Side-chain recognition between a minibinder and a DUF4911 protein

The surface that this binder covers on the DUF4911 domain-containing protein from Eubacteriales is made largely of loops, with contributions from strands and helices. It mixes nonpolar side chains and exposed backbone with polar and acidic groups. The binder, a minibinder of 67 residues, lays two helices across it.

Target sequence: MNFSEYPGFQLSDIDLIIKARIDRSQIQMLCKLVEGLGHLGVVTTTNKELGEVMIQTTKQCWPELKEAIEKMPLQVEFG

Starting binder sequence: SLYRELRFTRKRIDIVKYSIEKTEEEFRKAKSGKEREEIAEEIVKFKRALAKLEAAEKELEEAIAAQ

Folding the sequences together gives this model.
């Protein structure tokens, strides 16, 4: 089995990849908040200097996850 | 590293399991047979994805044990 196919790969239509930008100083807060929400998504930093992150979730989880992020004192731009 | 990949895979397993739970709730609440069929197709897709992720988890665990 090719292990590189699991992190970040999409399984049909169930995986949802949300690209986002946030100030680099707030990346750690976003990561910890999403981790604390449990089973809604995973944040991966794709460009620390530019504040670019990838949020990996599902279409079932995204509405709840997005609402939780938007309630945080963060300025997140979803792409 | 293999252990970071394993942690990531386990998180995705948790996300998919939660998604299955939510989709099964939608199935139980569905009012039409067509809606129920569409939701059932989504459940199959999530369960297929879960099986692939659990296989990857097992492969990673075996690789870590072999080092």

On helix 1 of the starting binder, F8 and K11 rest against target V42, and R12 forms a salt bridge with target D15. Binder I15 and Y18 cover the target loop around H39, while binder S19 hydrogen-bonds to target T58. On helix 2, binder F46, A49 and L53 lie over the region of target L11 and I14.

Each variant is made from the best design so far and compared with it. All structures and binding effects described here come from computation rather than measurement.

1. If R48M is made, binding is predicted to improve greatly. Binder R48, on helix 2, has no lasting contact with the target, whereas methionine settles against the aromatic rings of target F3, Y6 and F9. The binder shifts, bringing its K45, A49 and K52 onto target F9 and giving up the salt bridge from K45 to target D13. Burying a flexible, nonpolar side chain among these rings probably outweighs the lost ion pair. R48M is carried forward.

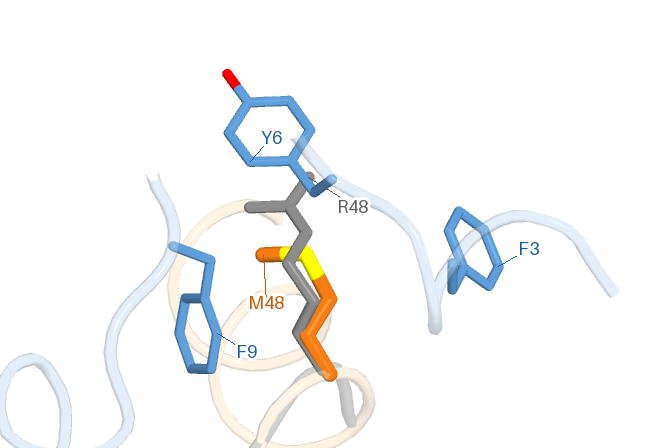
R48M beside target F3, Y6 and F9, with the old binder laid onto the new pose, the old side chain gray, the new one orange and target residues blue. The close-ups each come from a single predicted structure, whose polar contacts are dashed; the text follows the consensus of the predictions, so the two can differ.

2. Incorporating Y18Q and S19H is expected to reduce affinity sharply. On helix 1, binder Y18 lies against target H39, L40 and C61 and hydrogen-bonds to E64, while binder S19 fits beside target T58 and Q60. The variant cannot be placed reliably on the target, and the loss cannot be divided between the mutations.

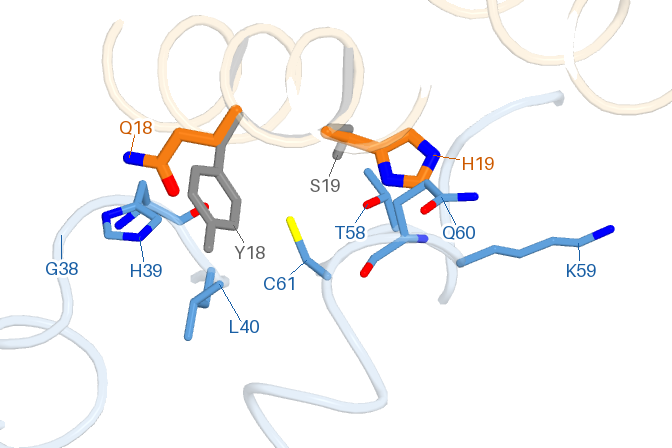
Y18Q and S19H laid onto the earlier pose, near target H39, L40, T58 and Q60.

3. As a variant of the best design so far, Y18Q alone is modelled as a much weaker binder. Again no dependable binding geometry emerges, even with binder S19 intact. Glutamine can form hydrogen bonds, but in this setting it apparently cannot replace the tyrosine's fit against target H39, L40, C61 and E64.

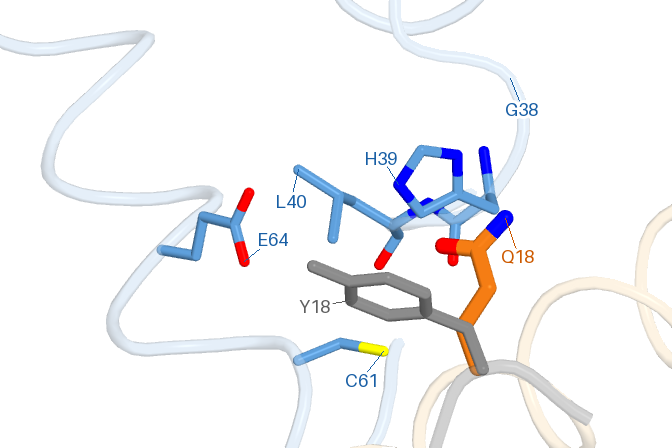
Y18Q laid onto the earlier pose, near target H39, L40, C61 and E64.

4. Once F46W is in the sequence, predicted affinity is far lower. Binder F46, on helix 2, touches target I14, T58 and Q60. Tryptophan keeps these neighbours and also reaches target K59, so the contacts alone do not explain the loss. The larger ring may be awkward to accommodate beside this loop.

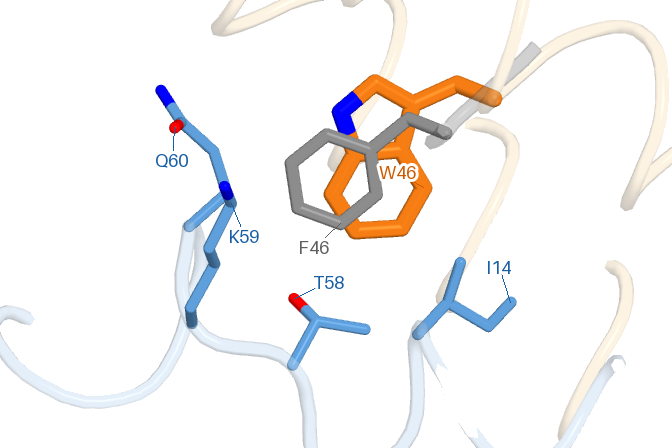
F46W with target I14, T58, K59 and Q60.

5. With D14F, I15E and V16R together, affinity is expected to fall steeply. On helix 1, binder D14 only grazes target G38 and H39, and binder V16 only grazes target I14, but binder I15 sits against the target loop from H39 to G41. The variant has no trustworthy pose. Burying a carboxylate in place of isoleucine is a plausible cause, though that mutation is not isolated.

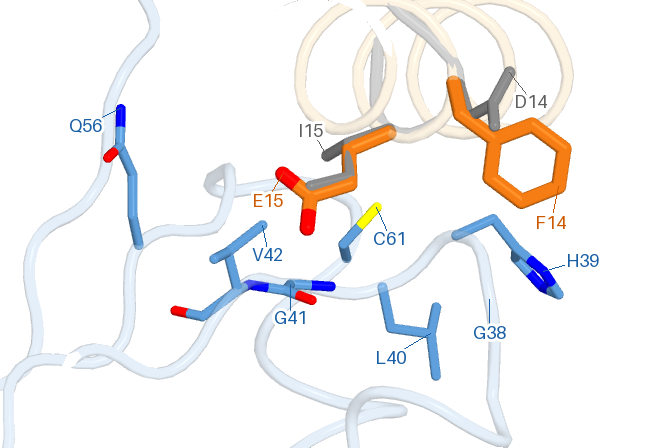
I15E and D14F laid onto the earlier pose, near target G38, H39, L40, G41 and V42.

6. Relative to the best design so far, D14K, Y18R and S19N greatly weaken the modelled association. They replace both the tyrosine that bonds to target E64 and the serine that bonds to target T58, and the binder's position becomes uncertain. Arginine could in principle pair with target E64, but nothing here shows it doing so.

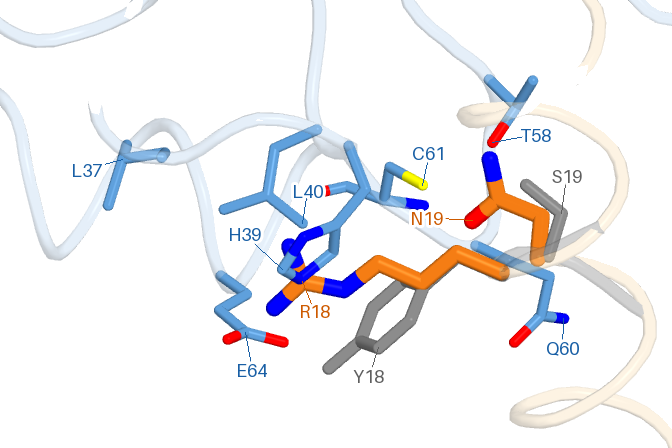
Y18R and S19N laid onto the earlier pose, near target H39, T58, Q60 and E64.

7. If D14N, I15W and K45A are made, binding is predicted to be badly compromised. No convincing complex results. Tryptophan may be too bulky for the place binder I15 occupies against target H39, L40 and G41, and alanine lacks the long chain that binder K45 rests on target F9. The individual effects are unresolved.

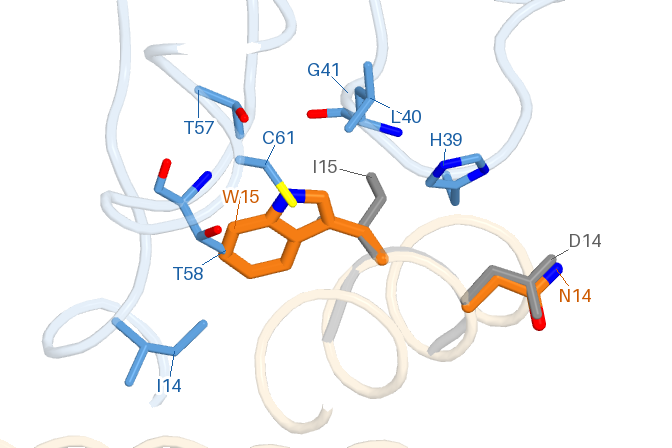
I15W and D14N laid onto the earlier pose, near target H39, L40, G41 and T58.

8. Incorporating S19T is expected to reduce affinity. Threonine keeps the serine's hydrogen bond to target T58 and its contact with target Q60, and binder K22 even gains a salt bridge to target E64. These contacts do not account for the decline, although the added methyl group may crowd a site suited to serine.

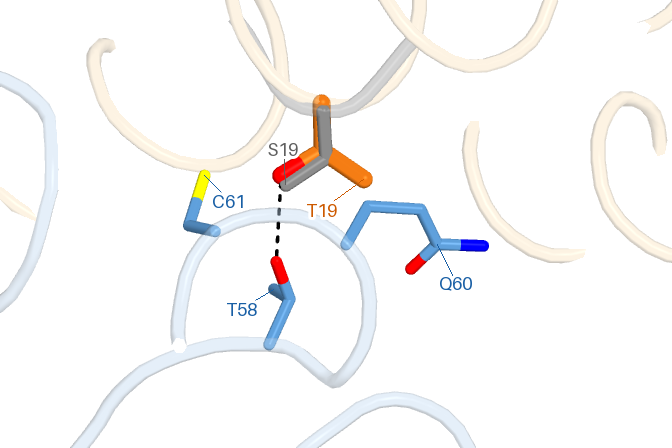
S19T with target T58, Q60 and C61.

9. The variant carrying F8I, D14S and S19L is computed to be a much weaker binder. It has no well-defined placement on the target. Leucine cannot supply the hydrogen bond from binder S19 to target T58, and isoleucine replaces the ring that binder F8 sets against target V42. Either change could matter, and a contribution from D14S is not excluded.

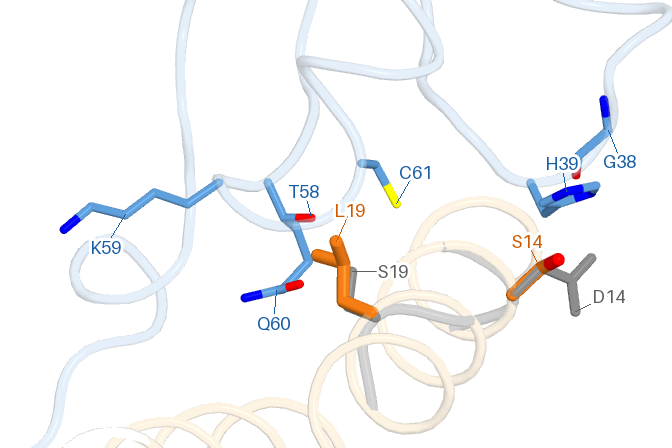
S19L and D14S laid onto the earlier pose, near target G38, H39, T58 and Q60.

10. Once M48A is in the sequence, predicted affinity is far lower. Alanine makes no persistent contact with target F3, Y6 or F9, and binder K45 and A49 also lose their hold on target F9. A new hydrogen bond from binder T23 to target Q60 does not compensate. This suggests that methionine helps by filling the aromatic patch, beyond simply removing the original arginine's charge.

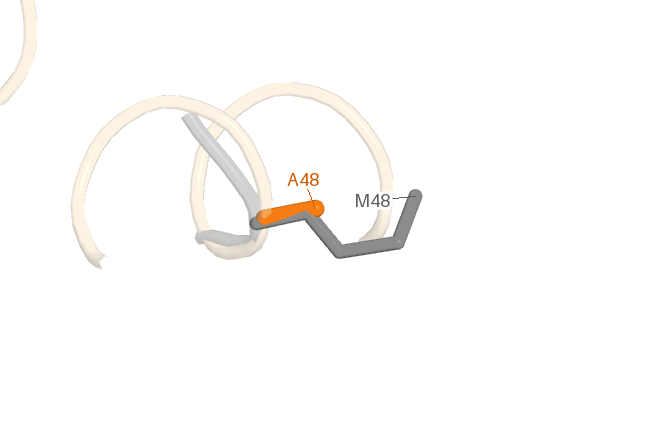
M48A with the old binder laid onto the new pose and no target residue close enough to be drawn.

11. With I15F, affinity is expected to decrease. Phenylalanine retains the isoleucine's contacts with target H39, L40 and G41 and extends to target V42, Q56, T57 and T58. The wider reach does not explain the result. A rigid, flat ring may touch more of the surface while matching its shape less well.

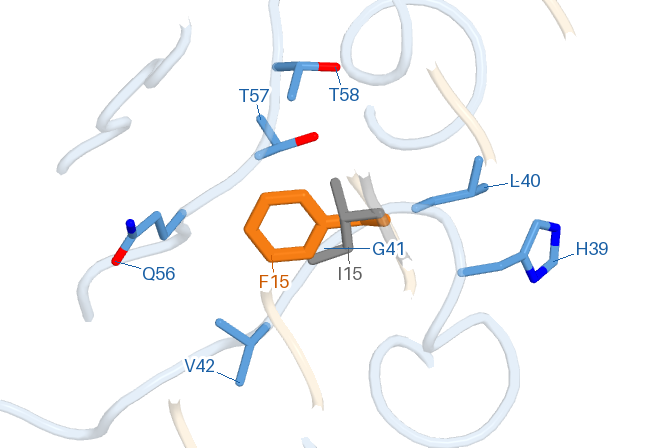
I15F with target H39, L40, G41, V42, Q56, T57 and T58.

12. Relative to the best design so far, F46K and M48L severely weaken the predicted association. The new contacts cannot be assigned with confidence. Lysine brings a charge to where binder F46 meets target I14, and branched leucine may fit target F3, Y6 and F9 less readily than methionine. Neither mutation is tested alone.

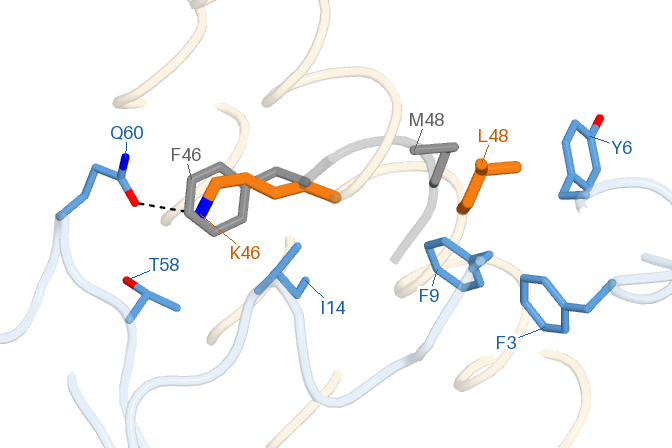
M48L and F46K with target F3, Y6, F9, I14, T58 and Q60.

13. If K52M is made, binding is predicted to improve. Binder K52, on helix 2, lies against target F9 and L11, while the methionine in this variant contacts F9 alone. The gain therefore probably reflects chemistry more than reach, since methionine offers a similarly long, flexible chain without holding a charge beside nonpolar groups. K52M joins R48M in the best design so far.

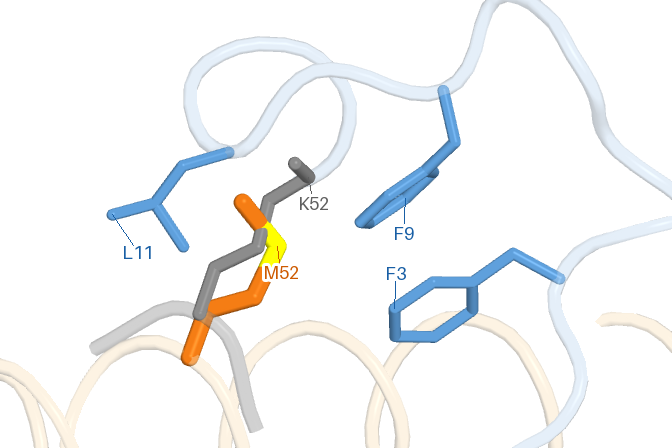
K52M with target F3, F9 and L11.

14. Incorporating I15F and S19D is expected to reduce affinity drastically. The original residues engage the target loops around H39 and T58, but the variant finds no reliable seat. Because I15F alone is less damaging in variant 11, aspartate probably adds a penalty, perhaps by putting a charge where a small hydroxyl fits.

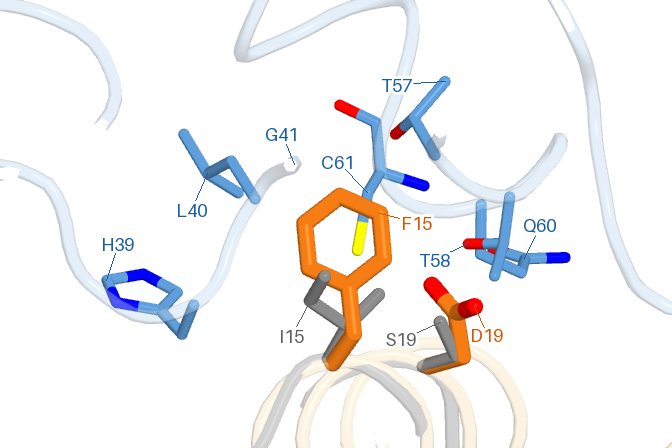
I15F and S19D laid onto the earlier pose, near target H39, L40, G41, T58 and Q60.

15. As a variant of the best design so far, I15Y is modelled as a far weaker binder. Its arrangement on the target is unresolved. Taken with the phenylalanine and tryptophan variants, it suggests that the surface at target H39, L40 and G41 prefers a compact aliphatic group to an aromatic ring.

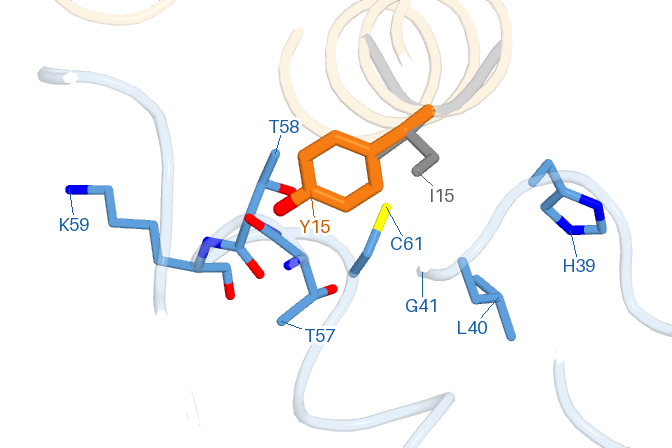
I15Y laid onto the earlier pose, near target H39, L40, G41 and T58.

16. Once R4F and D14K are in the sequence, predicted affinity is higher. Both lie on helix 1. Binder position 4 has no sustained target contact before or after, and binder position 14 now leans on target H39 as either aspartate or lysine. The contacts thus leave the gain unexplained, and neither mutation can be credited alone. Both are carried forward.

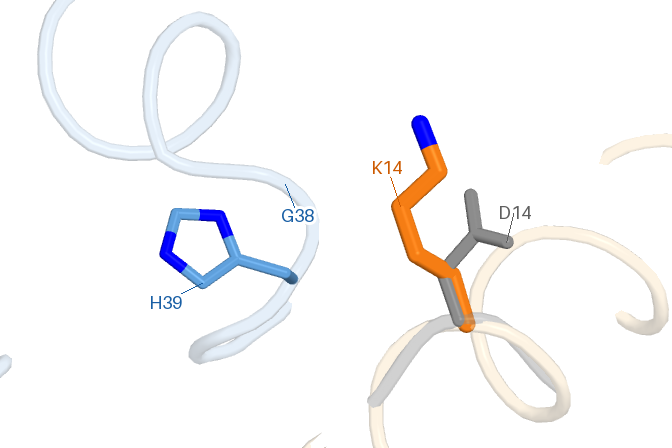
D14K with target G38 and H39.

17. When I15F and S19D are introduced into this updated design, affinity is expected to drop sharply. As in variant 14, no credible pose replaces the one in which binder I15 covers target H39 to G41 and binder S19 bonds to target T58. R4F and D14K evidently do not offset the pair.

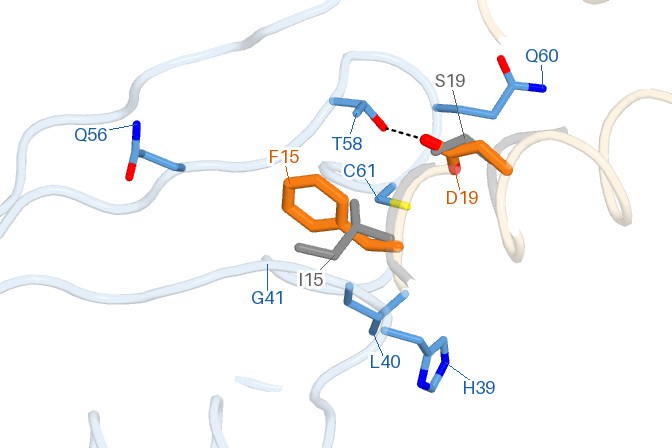
I15F and S19D with target H39, L40, G41, Q56, T58 and Q60.

18. Relative to the best design so far, I15S, E26Y and M48W greatly weaken the computed association. Serine only brushes target H39, L40, T58 and C61, and tyrosine loses the hydrogen bond from binder E26 to target Q60. Tryptophan stays on target F3, Y6 and F9 but misses M1, which the methionine now reaches. Binder Y18, E41 and K47 also lose close contact with target E64, Y6 and M1, respectively. The damage appears to be spread over both helices.

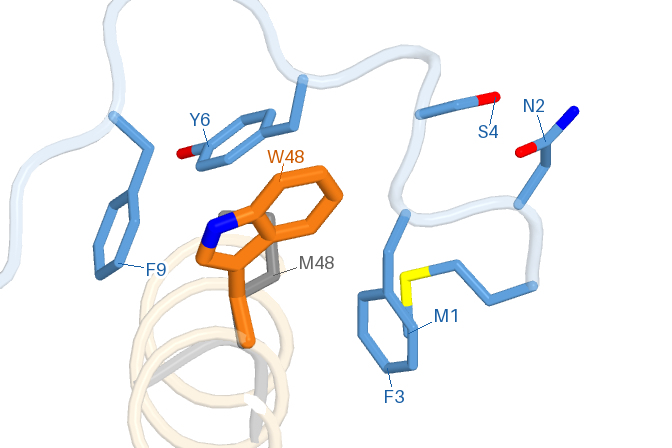
M48W with target M1, F3, Y6 and F9.

19. If Y18S, T23L and F46V are made, binding is predicted to improve. Binder S18 gives up the tyrosine's broad contacts but hydrogen-bonds to the backbone of target H39, while binder K22 gains contact with target C61 and a salt bridge to E64. Binder L23 rests on target Q60 as threonine does, and binder V46 only skims target I14. Binder E26 loses its hydrogen bond to target Q60, and binder E41 its contact with target Y6. The contrast with Y18Q suggests that small residues at binder positions 18 and 46 may permit a different fit, although no single mutation can be credited. All three are kept.

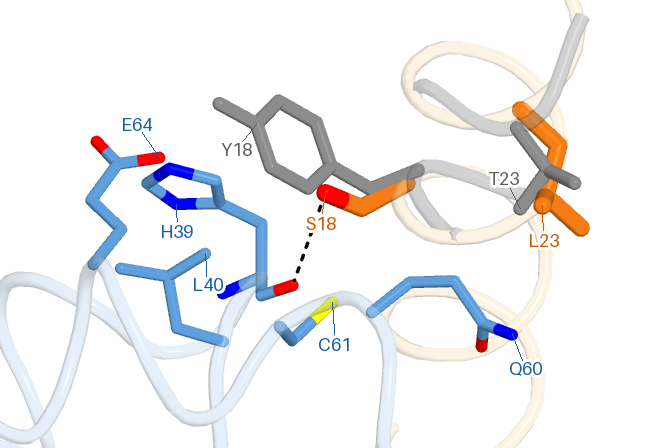
Y18S and T23L with target H39, L40, Q60, C61 and E64.

Variant 19 is the best design overall, carrying R4F, D14K, Y18S, T23L, F46V, R48M and K52M. It is predicted to bind far better than the starting design, and its interface is modelled with confidence.

Final binder sequence: SLYFELRFTRKRIKIVKSSIEKLEEEFRKAKSGKEREEIAEEIVKVKMALAMLEAAEKELEEAIAAQ

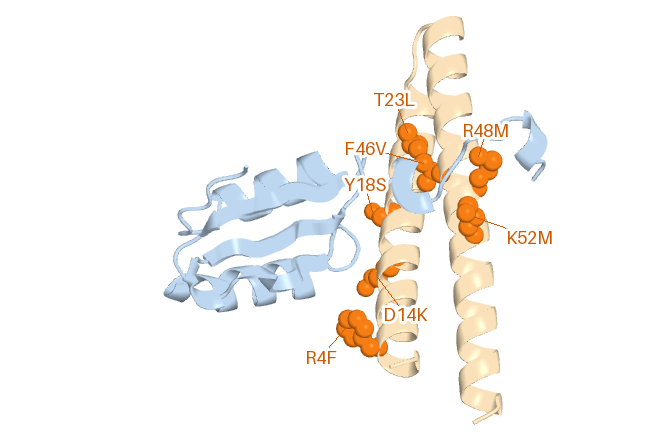
The final complex, with the target pale blue, the binder pale orange and side chains that differ from the start as orange spheres.

On helix 2, the predictions favor flexible, nonpolar side chains facing the target's N-terminal region. Methionine at binder position 48, against target M1, F3, Y6 and F9, has the strongest support, since arginine and alanine both fare far worse. Methionine is also preferred to lysine at binder position 52, beside target F9 and L11.

On helix 1, they favor isoleucine at binder position 15, against target H39 to G41, and serine at position 19, bonded to target T58. Binder F8 and K11 on target V42, and salt bridges from binder R12, K22 and E42 to target D15, E64 and K59, respectively, extend the modelled interface, though none is tested alone. Binder S18, L23 and V46 are supported only as a set, as are F4 and K14.

The predictions argue against aromatic rings at binder position 15, anything larger than serine at 19, glutamine at 18 and tryptophan at 46. Charged residues at binder positions 15, 19 and 46 appear only in combinations that fare poorly. Overall, they favor side chains matched to the local shape and polarity over larger ones that merely touch more of the target.